# Interface mutations in a minibinder against a PTS EIIB type-3 domain protein

The starting design is a 90-residue minibinder that lays its second and third helices against a PTS EIIB type-3 domain-containing protein from the Bacillus cereus group.

Target: MSQENNISSVISKNLETANILVVGGHNIWHERIKNNLPNALTLSQGENNIDSHSIRNMDIICVETTFMNHPVYNKIKKLNIDIPIVYTKVQQDVDDLLLELSKLV

Starting design: MTERERILEAYVRLLETGGARLIVEEFIRVGKRLKRAMEAASAEAYRDPGDEELERAWRRARAEKRAWRRGHRRFLEMLEEAQAWKEANQ

Modelled complex:
């Protein structure tokens, strides 16, 4: 029990080293994301200005599909990159999303 | 005993002695340094697109960070597997 908690703590510290891109979502959801991932690059539904170089820097890309940023998502798909993409929805508990991200980076 | 089981036992000893935490702390320190180096190289290459020397520097920094990431992830995966293996054999 306690050793499982120690391993989880170790895994979640891993997220601090990651370059994370978060694409899509609405304002309230994005504020929660920014509060929990202050170093992540975030592009809400209406924010389309990102270059390919910045995308290729990422360790993981998180795409929110309820309020999808279609131009940025299409750009990511065109780059045919080997960076993992996690799909989420605004209803997903943010703590659960963060745990998923920390396990995948 | 198989080689995999010997490896898992070694990871269990790292967990039991506290060595796993110390190794992860060193991994994190290195990862943060590599992240900063890649970001700096990325910013330089972005400011002068088409400069092949800057592009190669960025690609090297990115590759270094990605290689570090693969090793760190494998280490964390082995810790998780070792914990599960220990619990299954008690």
């Amino acid at each position: 029990m306690s050793q499982e908690n120690n391993i989880s703590s170790v895994i979640s510290k891993n997220l601090e080293t990651a370059n994370i891109l978060v694409v899509g979502g609405h304002n309230i959801w994005h504020e929660r994301i920014k509060n929990n991932l202050p170093n992540a690059l975030t592009l809400s539904q209406g924010e389309n200005n990102i270059d390919s170089h910045s995308i290729r820097n990422m360790d993981i890309i998180c795409v929110e599909t309820t309020f999808m940023n279609h131009p940025v998502y299409n750009k990511i798909k065109k780059l045919n990159i080997d960076i993992p993409i996690v799909y989420t929805k605004v209803q997903q508990d943010v703590d659960d999303l963060l745990l998923e991200l920390s396990k995948l980076v | 005993m198989t080689e995999r089981e010997r490896i898992l036992e070694a990871y269990v000893r790292l967990l039991e002695t506290g060595g796993a935490r110390l190794i992860v702390e060193e991994f994190i320190r290195v990862g943060k340094r590599l992240k900063r180096a890649m970001e700096a190289a990325s910013a330089e290459a972005y400011r002068d697109p088409g400069d092949e020397e800057l592009e190669r520097a960025w690609r090297r920094a990115r590759a270094e960070k990605r290689a570090w990431r693969r090793g760190h992830r494998r280490f964390l995966e082995m810790l998780e597997e070792a914990q599960a293996w220990k619990e299954a054999n008690q």

Binder helix 2 runs from target Val10, past Glu16 and Thr17, to His53 and Asn57. On helix 3, binder Lys65 and Arg69 form salt bridges with target Asp59, and binder Arg66 pairs with target Asp82.

All structures and effects on binding are computed predictions, not measurements. Each design is made from, and compared with, the best so far, called the template.

## 1. Lys65Tyr

Modelling Lys65Tyr suggests essentially unchanged binding, and the template stays. Lysine's hydrogen bonds to target Thr17 and Asn19 disappear, but tyrosine packs against and hydrogen-bonds to target Asp59, which may compensate for the lost salt bridge.

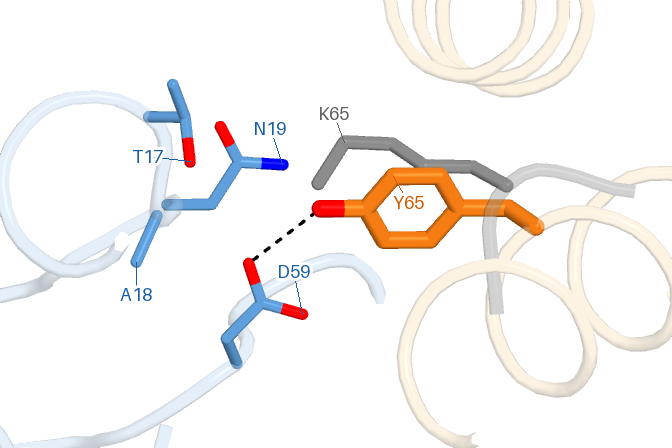
Lys65Tyr, with the old side chain gray, the new one orange, and target Thr17, Asn19 and Asp59 blue. The close-ups each come from a single predicted structure, whose polar contacts are dashed; the text counts only contacts that most of the models share.

## 2. Ile28Tyr + Tyr46His

Once Ile28Tyr + Tyr46His is in the sequence, predicted affinity is higher, and this design becomes the template. Where isoleucine meets only target Thr17, the larger Tyr28 also covers target Lys13 and Glu16 and hydrogen-bonds to the glutamate. Binder His46 keeps tyrosine's contact with target Asp51. The contacts point to position 28, but neither mutation is tested alone.

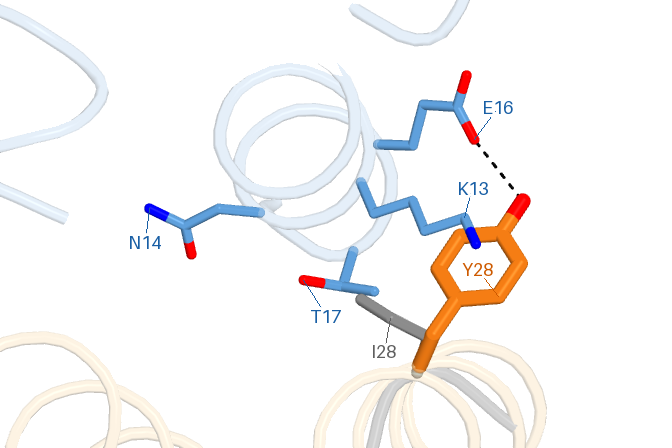
Ile28Tyr beside target Lys13, Glu16 and Thr17.

## 3. Lys35Ala

Swapping in Lys35Ala is expected to weaken the binder. Lysine lies against target Thr17 and Asn19, which alanine seems too short to reach. The pose shifts, and binder Tyr28 loses its hydrogen bond to target Glu16.

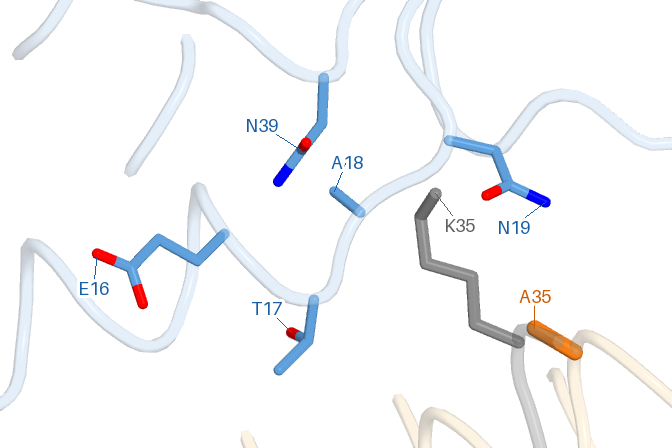
Lys35Ala beside target Thr17, Ala18 and Asn19.

## 4. Lys65His + Arg69His

For predicted binding, Lys65His + Arg69His is very harmful. The original residues bond to the backbone of target Thr17 and pair with target Asp59. Histidine, shorter and mostly neutral, probably cannot do the same, although the complex is too uncertain to show new contacts.

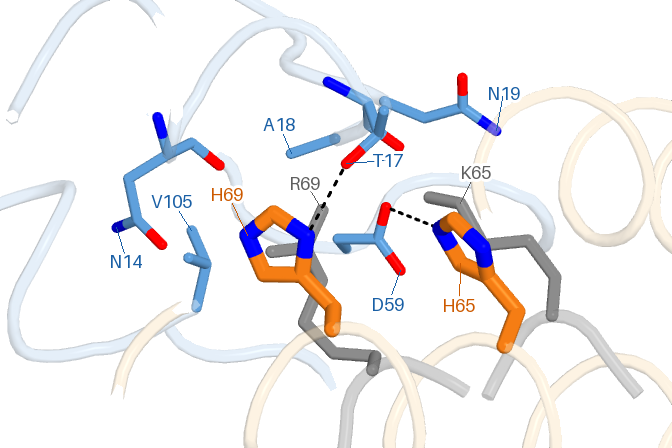
Lys65His + Arg69His near target Asn14, Thr17 and Asp59.

## 5. Ser42Ile

Modelling Ser42Ile suggests far poorer binding, with no reliable placement of the binder. Serine hydrogen-bonds to target Asn57. Isoleucine's side chain cannot, and its branched bulk may fit this polar site badly.

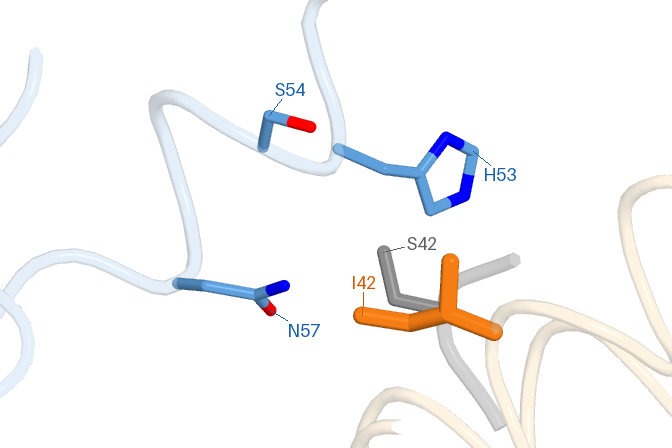
Ser42Ile overlaid on the template's pose, with target His53, Ser54 and Asn57.

## 6. Tyr28Phe + Arg66Gln

With Tyr28Phe + Arg66Gln in place, computed affinity is lower. Binder Phe28 preserves the ring packing but lacks the hydroxyl that bonds to target Glu16. Neutral Gln66 gives up the binder's salt bridge to target Asp82. Either loss could be responsible.

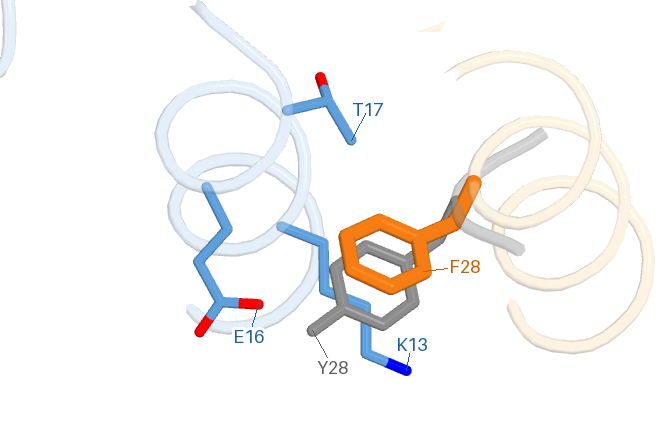
Tyr28Phe against target Lys13, Glu16 and Thr17.

## 7. Arg69Asp + Arg73Phe

Introducing Arg69Asp + Arg73Phe is predicted to leave a much weaker binder, and no dependable pose emerges. In the template, Arg69 bonds to target Asn14, Thr17 and Asp59, and Arg73 to the backbone of target Val105. The mutations remove these donors and may set an acid against target Asp59.

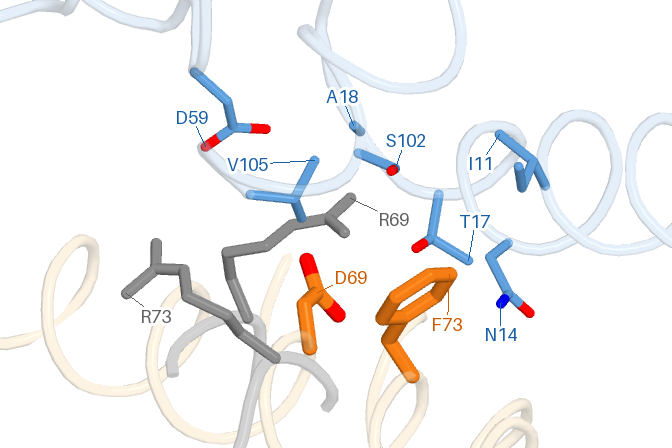
Arg69Asp + Arg73Phe near target Asn14, Asp59 and Val105.

## 8. Met38Tyr

For modelled binding, Met38Tyr is severely damaging. Flexible methionine rests against target Asn57, where a rigid ring may not fit. The variant cannot be placed with confidence, so crowding remains an inference.

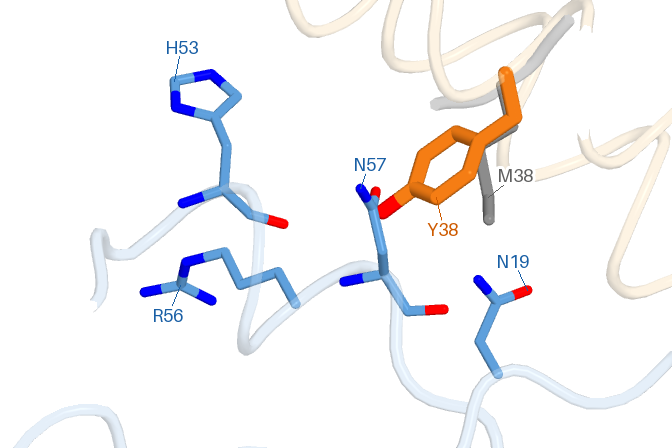
Met38Tyr overlaid on the template's pose, with target Asn19, Arg56 and Asn57.

## 9. Ser42Asn

Modelling Ser42Asn suggests better binding, and the mutation joins the template. Serine's hydrogen bond to target Asn57 gives way to packing, while the longer amide bonds to target Arg56 and the His53 backbone. Binder Glu55 also gains a salt bridge to target Arg56. This wider polar network plausibly explains the gain.

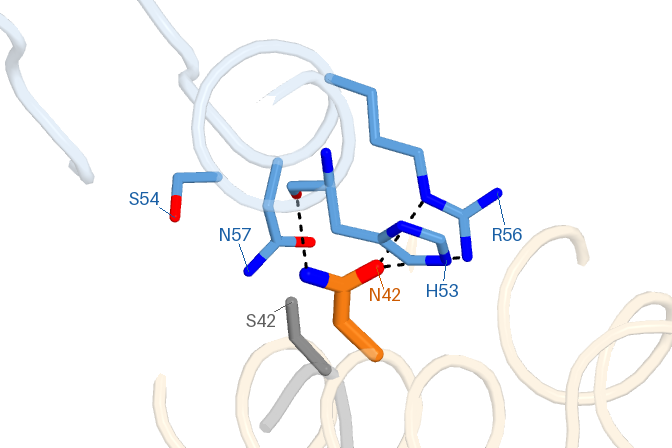
Ser42Asn among target His53, Arg56 and Asn57.

## 10. Tyr28Lys

Once Tyr28Lys is present, expected affinity drops. Lysine forms a salt bridge with target Glu16, but the ring's packing across target Lys13, Glu16 and Thr17 is gone and the pose moves. Charge pairing apparently cannot replace that coverage.

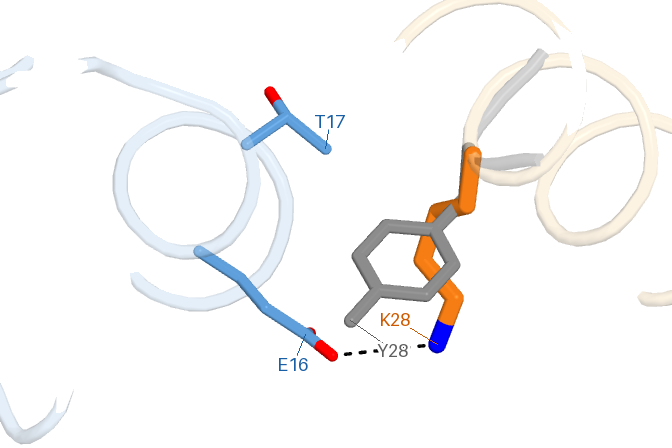
Tyr28Lys with target Glu16 and Thr17, the old binder overlaid on the new pose.

## 11. Met38Asn + Asn42Thr

Swapping in Met38Asn + Asn42Thr gives a weaker predicted binder. The new residues each hydrogen-bond to target Asn57. That seems not to repay the loss of methionine's packing and of the bonds from binder Asn42 to target His53 and Arg56.

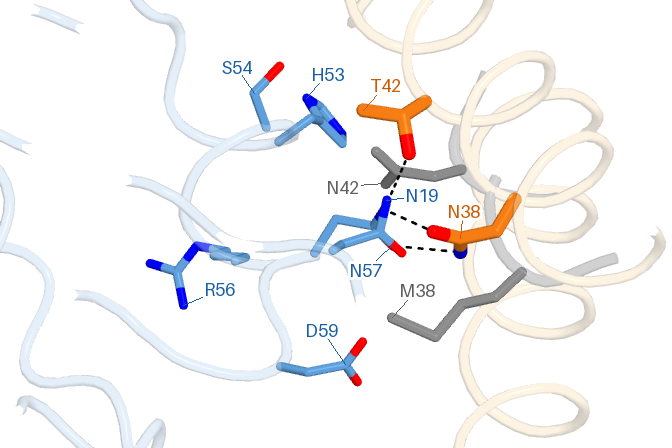
Met38Asn + Asn42Thr near target His53, Arg56 and Asn57.

## 12. Lys35Gln + Arg66Glu

For computed binding, Lys35Gln + Arg66Glu is highly detrimental. Binder Gln35 hydrogen-bonds to target Asn19 but loses lysine's packing along target Thr17 to Asn19. Binder Glu66 only grazes target Asp82, with a like charge where a salt bridge stood. Repulsion is plausible, though the mutations' effects are not separated.

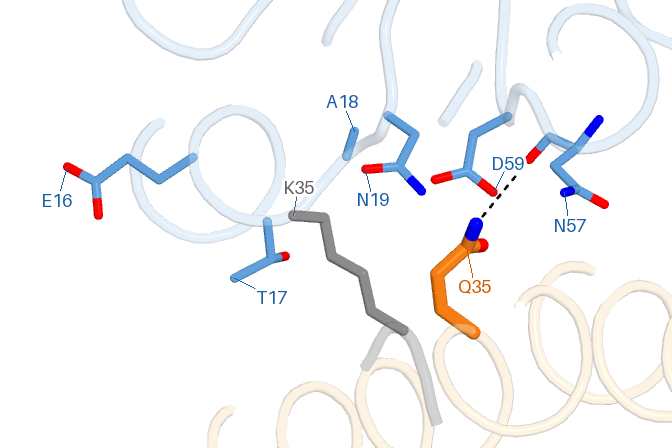
Lys35Gln alongside target Thr17, Ala18 and Asn19.

## 13. Met38Lys

Modelling Met38Lys suggests poorer binding. Lysine trades packing against target Asn57 for a bond to its backbone and a salt bridge with target Asp59. Binder Asn42 and Trp58 lose contacts with that same asparagine, which may outweigh the gains.

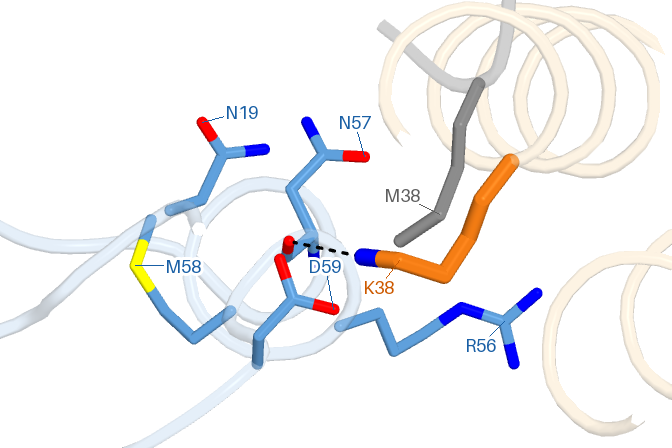
Met38Lys beside target Asn57 and Asp59.

## 14. Lys65Ile

With Lys65Ile in the sequence, predicted affinity is far lower. Isoleucine only brushes target Asp59, losing the salt bridge there and the bond to the target Thr17 backbone. Since tyrosine is tolerated in the starting design, a polar bond to this aspartate may matter more than charge itself.

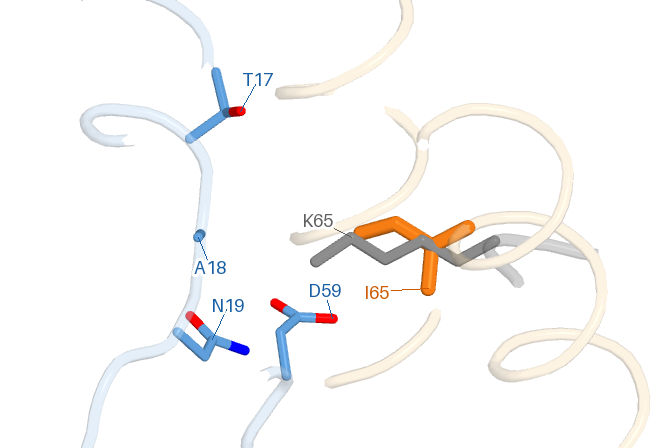
Lys65Ile near target Thr17 and Asp59.

## 15. Asn42Thr

Introducing Asn42Thr alone is expected to weaken the binder greatly. Threonine touches target His53 and bonds to target Asn57, but loses the amide's hydrogen bonds. Serine also bonds to that asparagine, so branching near the backbone, shared with isoleucine, may add to the cost. The milder loss in design 11 suggests that Met38Asn partly compensates.

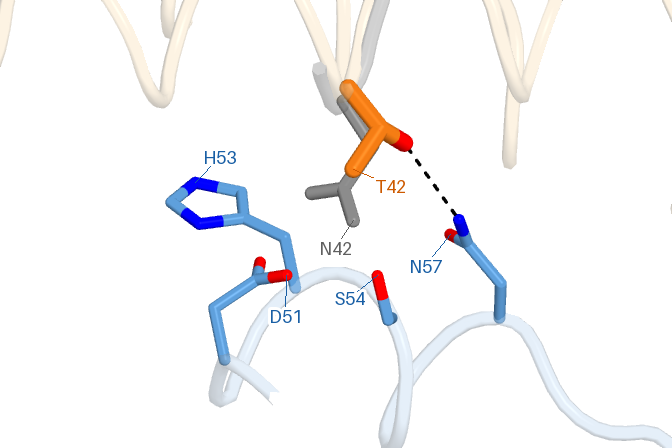
Asn42Thr with target His53 and Asn57, the old binder overlaid on the new pose.

## 16. His46Tyr + Arg73Val

For predicted binding, His46Tyr + Arg73Val is harmful. Binder Tyr46 still lies against target His53 but lacks histidine's hydrogen bond to it. Binder Val73 cannot make arginine's bond to the target Val105 backbone and only skims target Ser102 and Lys103. Either change may contribute.

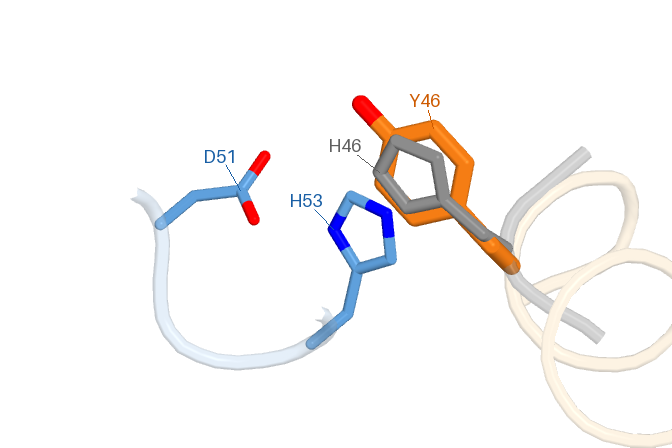
His46Tyr beside target Asp51 and His53.

## 17. Arg62Asn

Modelling Arg62Asn suggests much poorer binding. Arginine hydrogen-bonds to the backbone of target Asp82, whereas asparagine, probably too short, makes no lasting contact. Binder Lys32 and Lys35 also lose their packing against target Thr17, so the effect may spread across the interface.

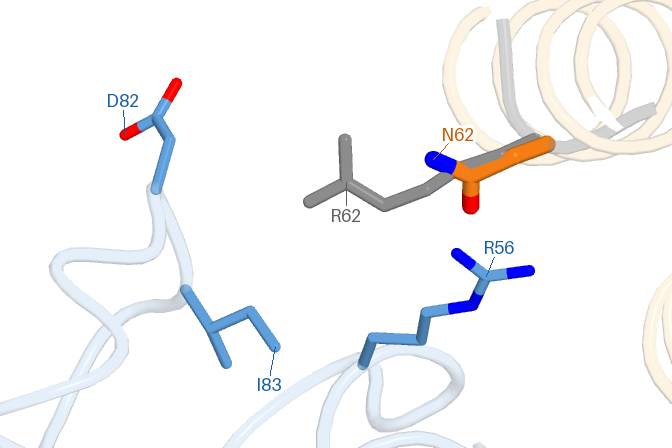
Arg62Asn near target Arg56, Asp82 and Ile83.

## 18. Glu55Asp

Once Glu55Asp is in the sequence, computed affinity is lower. The shorter acid keeps the salt bridge with target Arg56, and the contacts do not clearly explain the decline.

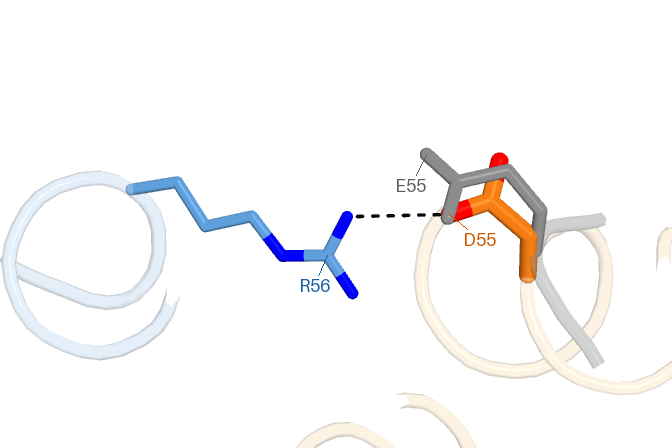
Glu55Asp beside target Arg56.

## What the predictions favor

The best design is design 9, which carries Ile28Tyr + Ser42Asn + Tyr46His. It is predicted to bind far better than the start, with a confidently modelled interface.

Final design: MTERERILEAYVRLLETGGARLIVEEFYRVGKRLKRAMEAANAEAHRDPGDEELERAWRRARAEKRAWRRGHRRFLEMLEEAQAWKEANQ

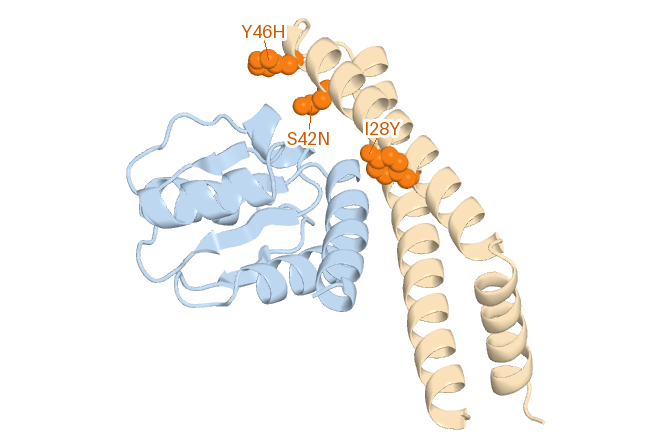
The final complex, with the target pale blue, the binder pale orange and the mutated side chains as orange spheres.

On binder helix 2, the predictions favor packing combined with well-placed hydrogen bonds. Tyr28 covers target Lys13, Glu16 and Thr17, a long Lys35 lies along target Thr17 to Asn19, and a flexible Met38 meets target Asn57. The binder's Asn42 amide links target His53 and Arg56, with binder His46 also bonding to that histidine.

On binder helix 3, they favor long charged side chains: Glu55 for target Arg56, Arg62 and Arg66 for target Asp82, and Lys65, or a donor such as tyrosine, for target Asp59. Binder Arg69 and Arg73 engage target Asn14, Thr17 and Val105. Support for binder positions 46, 66, 69 and 73 comes only from paired mutations.

The binder changes to avoid are isoleucine or threonine at 42, tyrosine or lysine at 38, a nonpolar residue at 65, and shortening or reversing the charge of the basic side chains. Trading established packing for a new salt bridge, at 28 or 38, also lowers predicted affinity.